The target was human trafficking protein particle complex subunit 6B.

Target sequence: MADEALFLLLHNEMVSGVYKSAEQGEVENGRCITKLENMGFRVGQGLIERFTKDTARFKDELDIMKFICKDFWTTVFKKQIDNLRTNHQGIYVLQDNKFRLLTQMSAGKQYLEHASKYLAFTCGLIRGGLSNLGIKSIVTAEVSSMPACKFQVMIQKL

Starting nanobody sequence: QGQLVESGGGLVQPGGSLRLSCADAGDIFSLNSMAWYRQAPGKERELVARIDLFGRTNYADFVKGRFTISRDNAKSTLYLQMNSLKPEDTAMYYCARTRILDVDGIINDYWGQGTRVTVSA

The predicted pose of the binder on its target:
């Protein structure tokens, strides 16, 4: 069992480090978002690489997305995605009803300023994992009710 | 259910500019994806622009670089800067919170009352 507490602490330190090195303005917030997404991308690539050494070849795109929702998500967040939906035309929606990074944040106004950064990192994780499997994607997030969130993955065909 | 309030509409001449605002009384504005829609008399409501929680934007084809969507999380306010206005832009403009309900589309859960924009000589 990986030390999920250590991973979350490392993630929080990365967010603090990016935040500390940048101004609090809206322009600097945009740069922090980009840096966090890029960091997530690299982590996602590494994690997928470790999994695919011992995993049977994926049958198709849906099989890959199910793996992201189950094994990948469990390793990072200690739970599976609660619901996976697809139009079978390259759009997937991953629903997490109690997203761990949102549940571990303190209450207060600074909470909302950091939530988007944790979501950016997570979007990066998904995009990076898919990229290492040869799949280009656009990933975004939505929070309709804390701590529930959705991740939309749009597969870019080449 | 958070309340969305649009303002900034009015009468303007062709080629003119307006800046629409949408105040969101909700607590989680910075985590919402937001959009502007418009509806001209006798026509269906159509997307004008969308901005996600990360600040990434998407525009309808008819905008052609004339409008800019933006947000100010500190003021919980969504904006639409409208330049080079044409008579065809005459419509009621609405802001909305968007959410991902299903893979076939984005559904807007909350709508404002709208603000009227009239472009005429």

Every structure and every shift in binding described here was predicted by computation, and none was measured.

## Design 1

The binder changes were T to V at position 98 and L to P at position 101, both in CDR3. T98 had only grazed target E142, and L101 target K150. With this pair, the binder was predicted to end up binding worse. No reliable pose emerged, so contacts could not explain the loss. The starting sequence remained the working design.

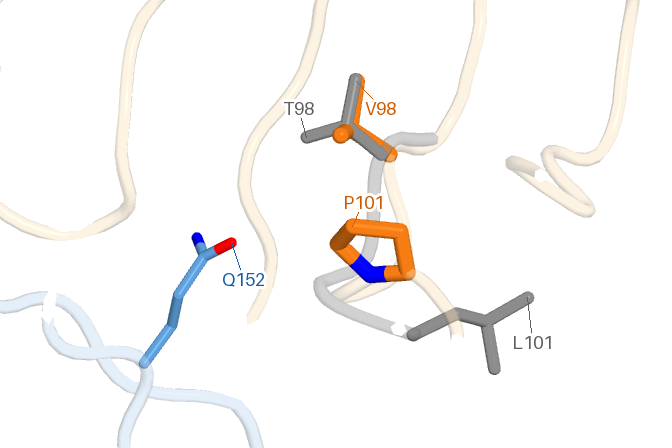
T98V and L101P near target Q152, with the old binder laid onto the new pose (old side chains gray, new ones orange, target residues blue). The close-ups each come from a single predicted structure, whose polar contacts are dashed; some don't hold up in repeat predictions, and the text doesn't count them.

## Design 2

The changes were S to N at position 33 in CDR1 and V to L at position 103 in CDR3. S33 had no regular partner, while V103 lay against target R85, T86, N87, I91 and V93. In silico, affinity was on par with the working design, which was retained. N33 hydrogen-bonded to the backbone of target A141, and L103 held the same patch except I91, suggesting room for a slightly larger aliphatic side chain.

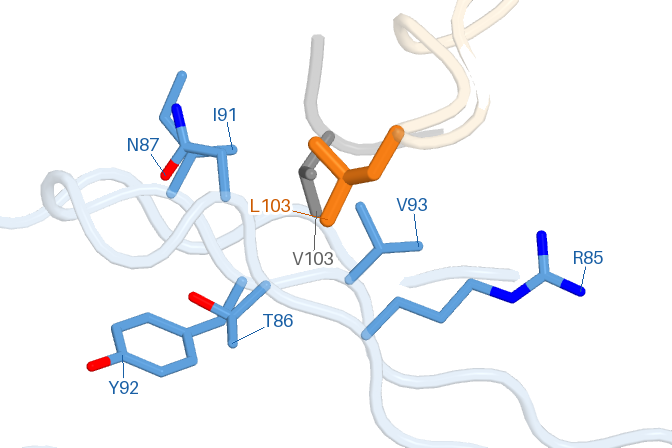
V103L beside target R85, T86, N87, I91 and V93.

## Design 3

CDR2 received L to V at position 53 and F to L at position 54. L53 had skimmed target S116, L119, T140 and A141, and F54 had rested on the target's helical residues I33, S116, L119, A120 and C123. The predicted interface was far worse than the working design's, and both changes were dropped. Shrinking adjacent hydrophobic residues may have removed too much packing, but the pose was too uncertain to tell.

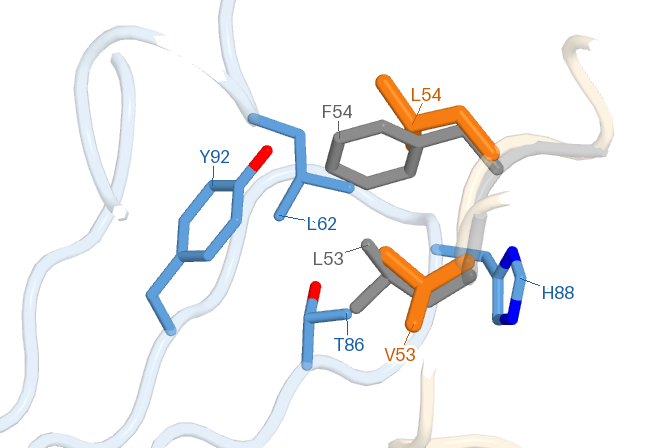
L53V and F54L with target L62, T86, H88 and Y92, the old binder overlaid on the new pose.

## Design 4

The changes were L to F at position 31 in CDR1 and V to S at position 103. L31 had contacted target A115, S116 and V143, and V103 the patch around target R85. The computed effect on binding was unfavorable, and neither was kept. In a shifted pose, F31 reached further target residues, including Y111 and M146, while S103 merely brushed R85. Either the ring's bulk or the lost packing at 103 could have been responsible.

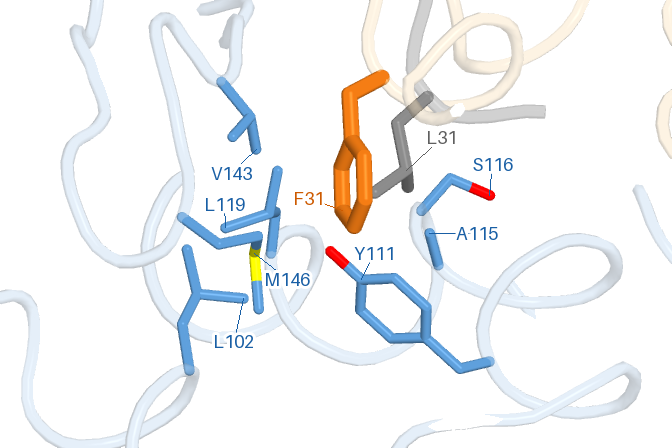
L31F among target L102, Y111, A115, L119, V143 and M146.

## Design 5

This design carried L to M at position 53, a light contact so far, and I to N at position 100 in CDR3. I100 had packed against target V93, E142 and Q152, its backbone hydrogen-bonding to E142 and K150. The binder was expected to bind about as well as before, so the working design stood. M53 settled against target S116, L119 and E142, whereas N100 made only a backbone hydrogen bond to Q152. Gains and losses may have cancelled.

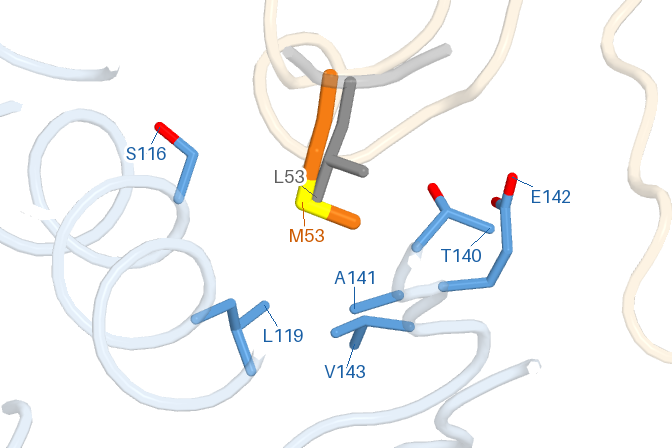
L53M near target S116, L119 and E142.

## Design 6

The changes were T to E at position 98 and I to W at position 100. T98 had grazed target E142, and I100 had covered V93, E142 and Q152. Modelled affinity was level with the working design, and neither was adopted. E98 stayed peripheral. W100 lay over target T140, A141, E142 and Q152 with the backbone hydrogen bonds intact, suggesting that this strand surface could accommodate a ring.

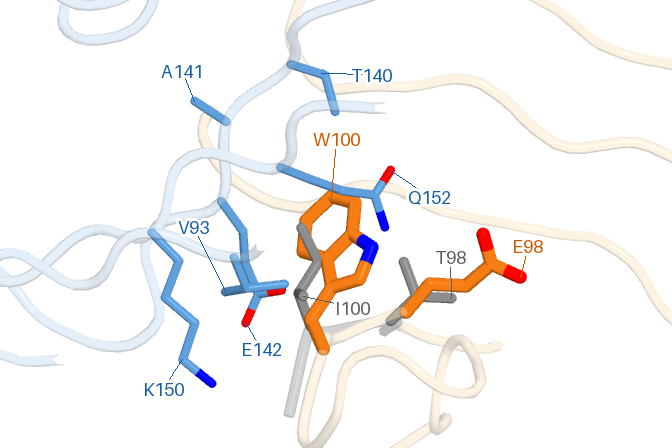
T98E and I100W with target T140, A141, E142, K150 and Q152.

## Design 7

CDR3 received R to D at position 99 and V to G at position 103. R99 had lightly touched target E142, and V103 had covered the R85 patch. The predicted interface was much worse than that of the working design, which stayed. No dependable pose was found. Aspartate might have been repelled by target E142, and glycine would have removed packing and loosened the loop.

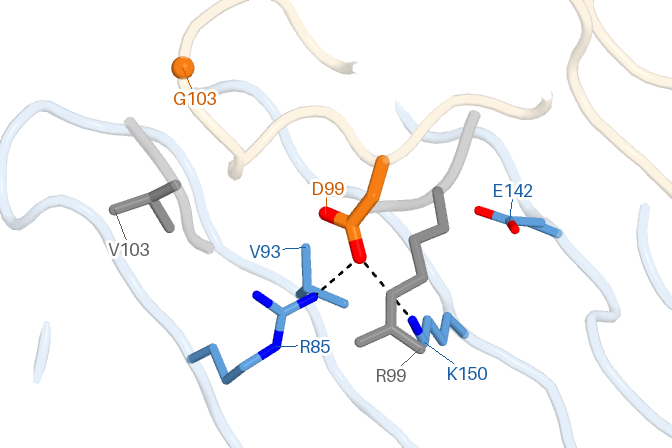
R99D and V103G with target R85, V93, E142 and K150, the old binder overlaid on the new pose.

## Design 8

CDR1 received I to L at position 28 and N to R at position 32. I28 had leaned on target L112, and N32 had scarcely reached V143. The predicted effect on binding was favorable, and this became the working design. L28 moved onto target V143 and S144, R32 hydrogen-bonded to the S144 backbone, and binder L31 gained a backbone-to-backbone hydrogen bond with target V143. Together, the changes seemed to seat CDR1 more closely along this target loop.

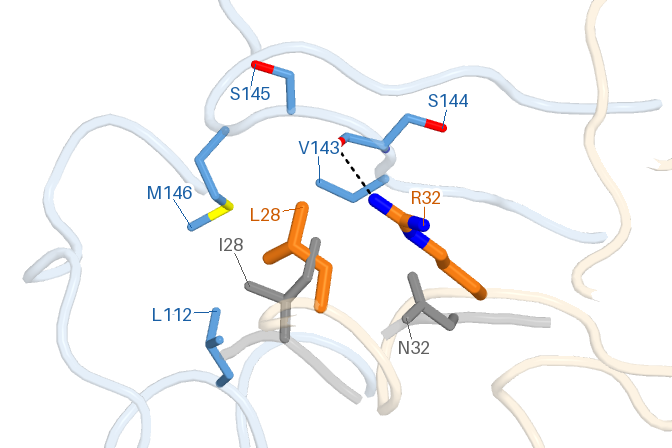
I28L and N32R with target L112, V143 and S144.

## Design 9

The changes were L to W at position 53 and R to K at position 99. In the working design, L53 met target A141 and R99 met E142. The binder was predicted to end up binding worse, and both were discarded. W53 hydrogen-bonded to target T140 and the A141 backbone, and K99 formed a salt bridge with E142. However, the pose shifted, breaking the hydrogen bonds from binder L31 to target V143 and binder D52 to target T140. Fitting the indole may have cost more than it gained.

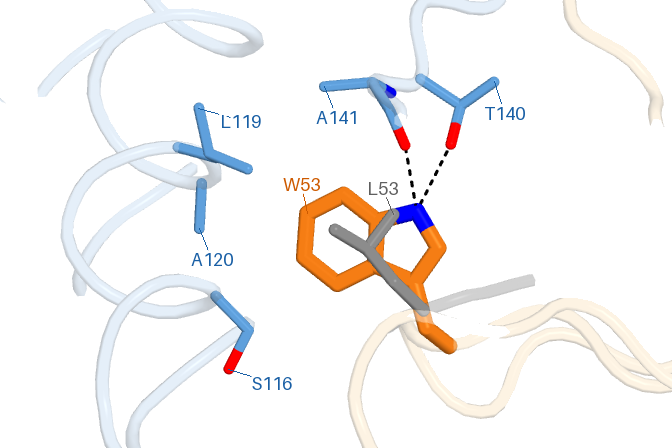
L53W against target S116, L119, T140 and A141.

## Design 10

The changes were S to A at position 30, F to L at position 54 and I to Y at position 106, one per CDR. S30 had grazed target L112, F54 had covered I33, L119, A120 and C123, and I106 had no lasting contact. In silico, affinity improved over the working design, and all three were carried forward.

A30 remained marginal, and L54 retained target I33, A120 and C123. Binder Y106 and D104 gained hydrogen bonds to target Q152 and N87, respectively, a plausible source of the gain. Leucine at 54, also present in design 3, was evidently acceptable in this setting.

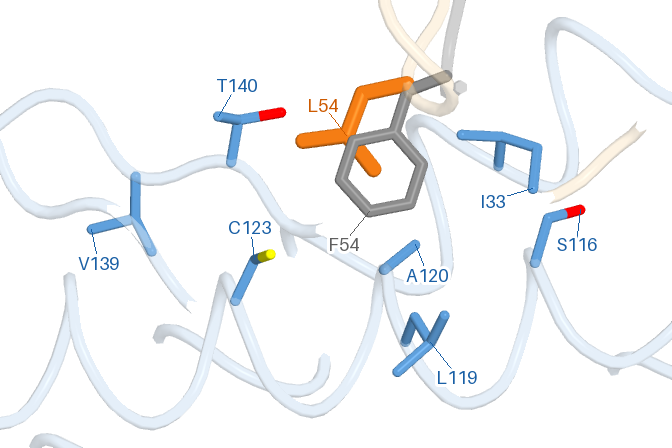
F54L among target I33, L119, A120 and C123.

## Design 11

This design combined R to Y at position 32, L to V at position 53 and V to L at position 103. On the target, R32 had touched S144, L53 had touched S116, L119 and A141, and V103 the R85 patch. The predicted interface was about equal to that of the working design, which was kept. The binder docked differently, with Y32 on target I138, V53 on M154, and L103 on V143 and S144. The tie therefore said little about these residues in the earlier pose.

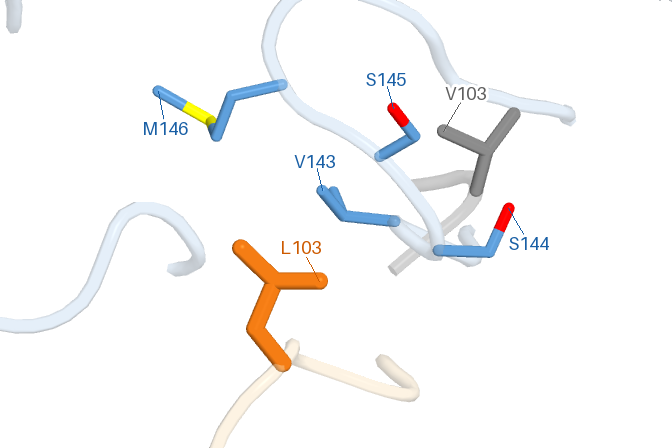
V103L with target V143, S144, S145 and M146, the old binder overlaid on the new pose.

## Design 12

The changes were R to M at position 56 in CDR2, L to W at position 101 and V to N at position 103. R56 had lain against target I138, L101 had brushed K150, and V103 had covered the R85 patch. The computed effect on binding was strongly unfavorable, and none was kept. The binder could not be placed with confidence, leaving the cause unresolved.

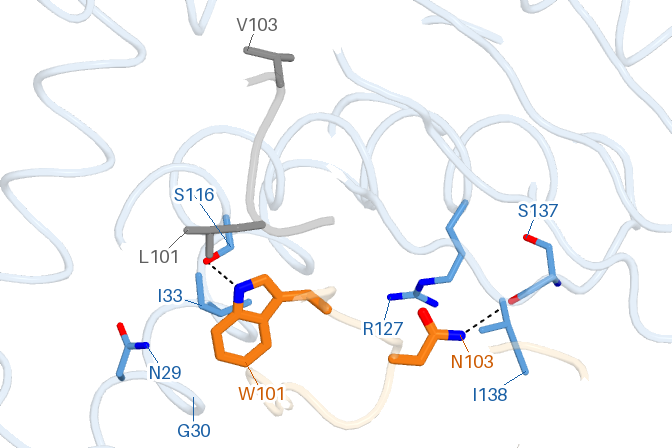
L101W and V103N with target N29, I33, R127 and I138, the old binder overlaid on the new pose.

## Design 13

The changes were R to Q at position 32, L to A at position 53 and I to W at position 100. Their target partners had been S144 for R32; S116, L119 and A141 for L53; and V93, E142, K150 and Q152 for I100. The binder was expected to bind worse, so the working design stood. Q32 made only glancing contacts, while A53 and W100 offered just backbone hydrogen bonds, to target S116 and Q152. Since design 6 had tolerated W100, lost packing at 32 and 53 seemed the likelier cause.

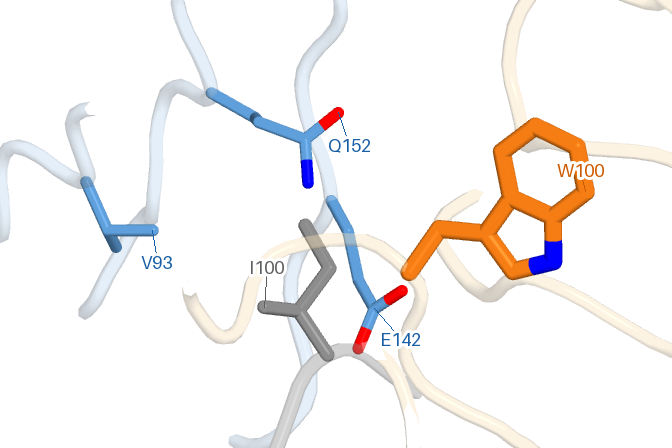
I100W near target V93, E142 and Q152.

## Design 14

CDR3 received R to L at position 99, L to P at position 101 and N to V at position 108. R99 had sat near the like-charged target K150, L101 had grazed that lysine, and N108 had no stable partner. Modelled affinity improved slightly, making this the working design.

L99 and P101 touched the target only lightly, and V108 remained unengaged. Binder D102 gained a salt bridge with target R85, although hydrogen bonds to target K150 and N87 disappeared. Less repulsion and a stiffer loop may have narrowly outweighed those losses.

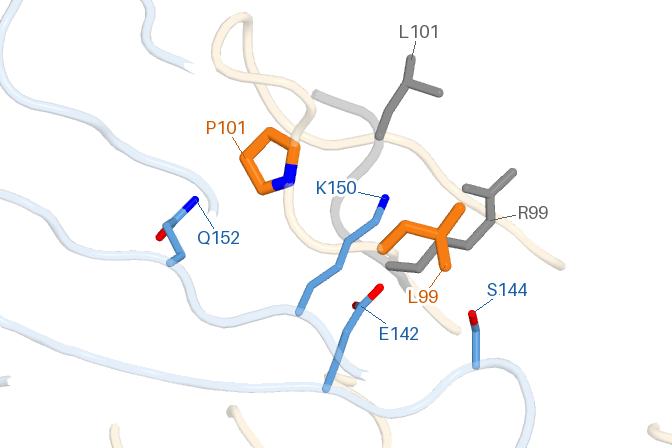
R99L and L101P near target E142, S144, K150 and Q152.

## Design 15

The changes were L to Y at position 28, R to Q at position 56 and V to I at position 103. L28 had contacted target S144, and V103 had contacted R85, T86 and N87. R56, though close to target R127, had formed a salt bridge with E37 and a hydrogen bond to the V139 backbone. The predicted interface was far worse than that of the working design, which stayed.

I103 preserved its contacts, but Q56 kept only the hydrogen bond. Y28 moved to target L112, and binder L31 lost its backbone bond to target V143. The missing salt bridge and disturbed CDR1 were both plausible causes.

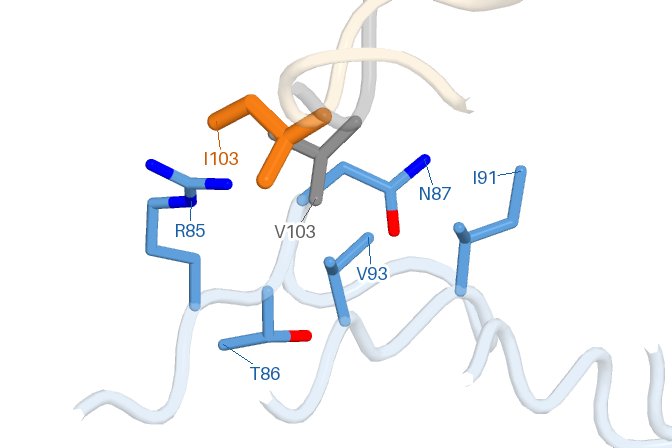
V103I beside target R85, T86 and N87.

## Design 16

This design carried R to Q at position 32, L to P at position 99 and D to V at position 102. R32 had rested on target S144, L99 had skimmed E142 and S144, and D102 had paired with R85. The predicted effect on binding was highly unfavorable, and all were dropped. Q32 hydrogen-bonded to the target V143 backbone, and P99 stayed peripheral. V102 touched target R85 without a complementary charge, while binder V103 lost target T86 and N87, suggesting a weakened CDR3 grip.

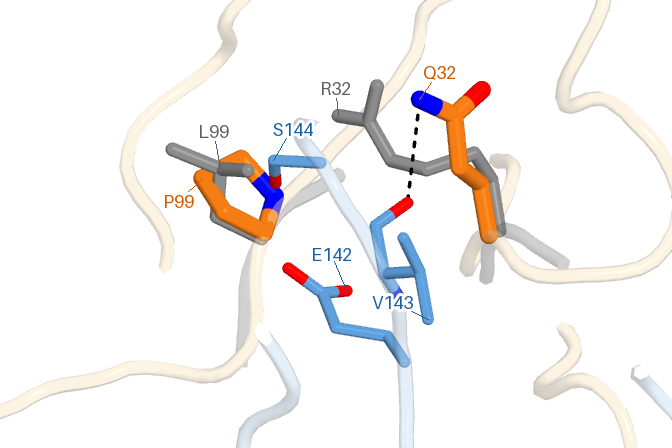
R32Q and L99P near target E142, V143 and S144.

## Design 17

The changes were L to F at position 31 and L to F at position 53. L31 had packed against target A115, S116 and V143, and L53 against S116, L119 and A141. The binder was predicted to end up binding worse, and neither was kept. Both rings spread over more of the target, but F53 reached target C123 as binder L54 lost it. The added bulk may have crowded neighboring residues.

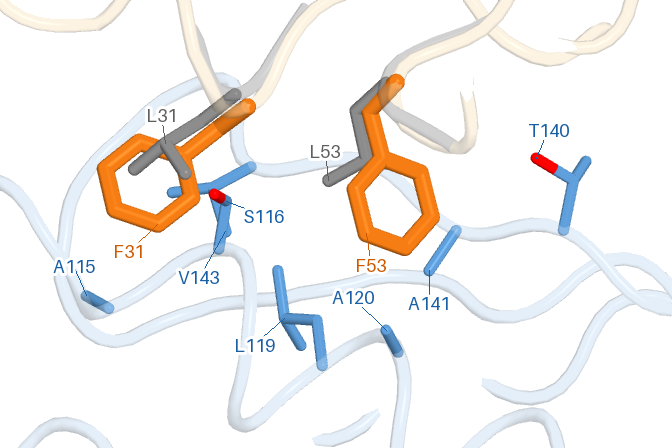
L31F and L53F against target A115, S116, L119, A141 and V143.

## The resulting binder

Design 14 was the best overall, with far better predicted binding than the start and a moderately confident modelled interface. It carried I28L, S30A, N32R, F54L, R99L, L101P, I106Y and N108V.

Final sequence: QGQLVESGGGLVQPGGSLRLSCADAGDLFALRSMAWYRQAPGKERELVARIDLLGRTNYADFVKGRFTISRDNAKSTLYLQMNSLKPEDTAMYYCARTLIPDVDGYIVDYWGQGTRVTVSA

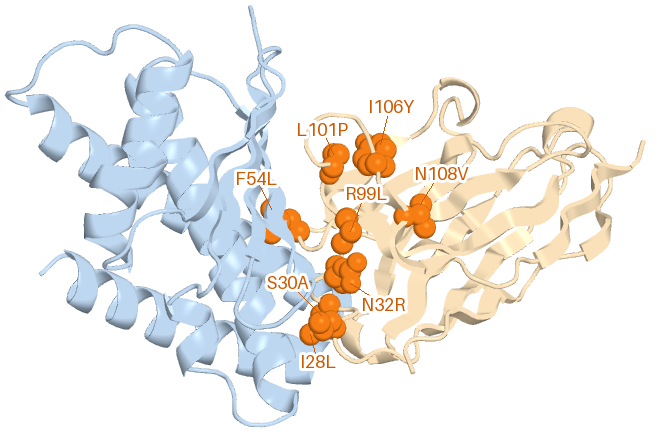
The final complex, with the target pale blue, the binder pale orange and side chains that differ from the start as orange spheres.

Because changes always came in groups, preferences at single positions remained inferences. Against the target's helical face from A115 to C123, the predictions favored medium-sized hydrophobic residues, with leucine at binder positions 31, 53 and 54. Along the target loop at V143 and S144, they favored L28 and R32 together, with a backbone hydrogen bond from L31. On the target strands, binder I100 packed around E142 and Q152 but tolerated some substitution, while V103 covered target R85 to N87, where leucine also served. The favored polar pairings joined binder D52 to target T140, R56 to target E37 and the V139 backbone, and D102 to target R85.

The predictions went against designs with aromatic residues at 28, 31 or 53, even when these added contacts. They also disfavored those with glutamine at 32, alanine at 53, aspartate or proline at 99, glycine or a small polar residue at 103, or no charge at 56 or 102.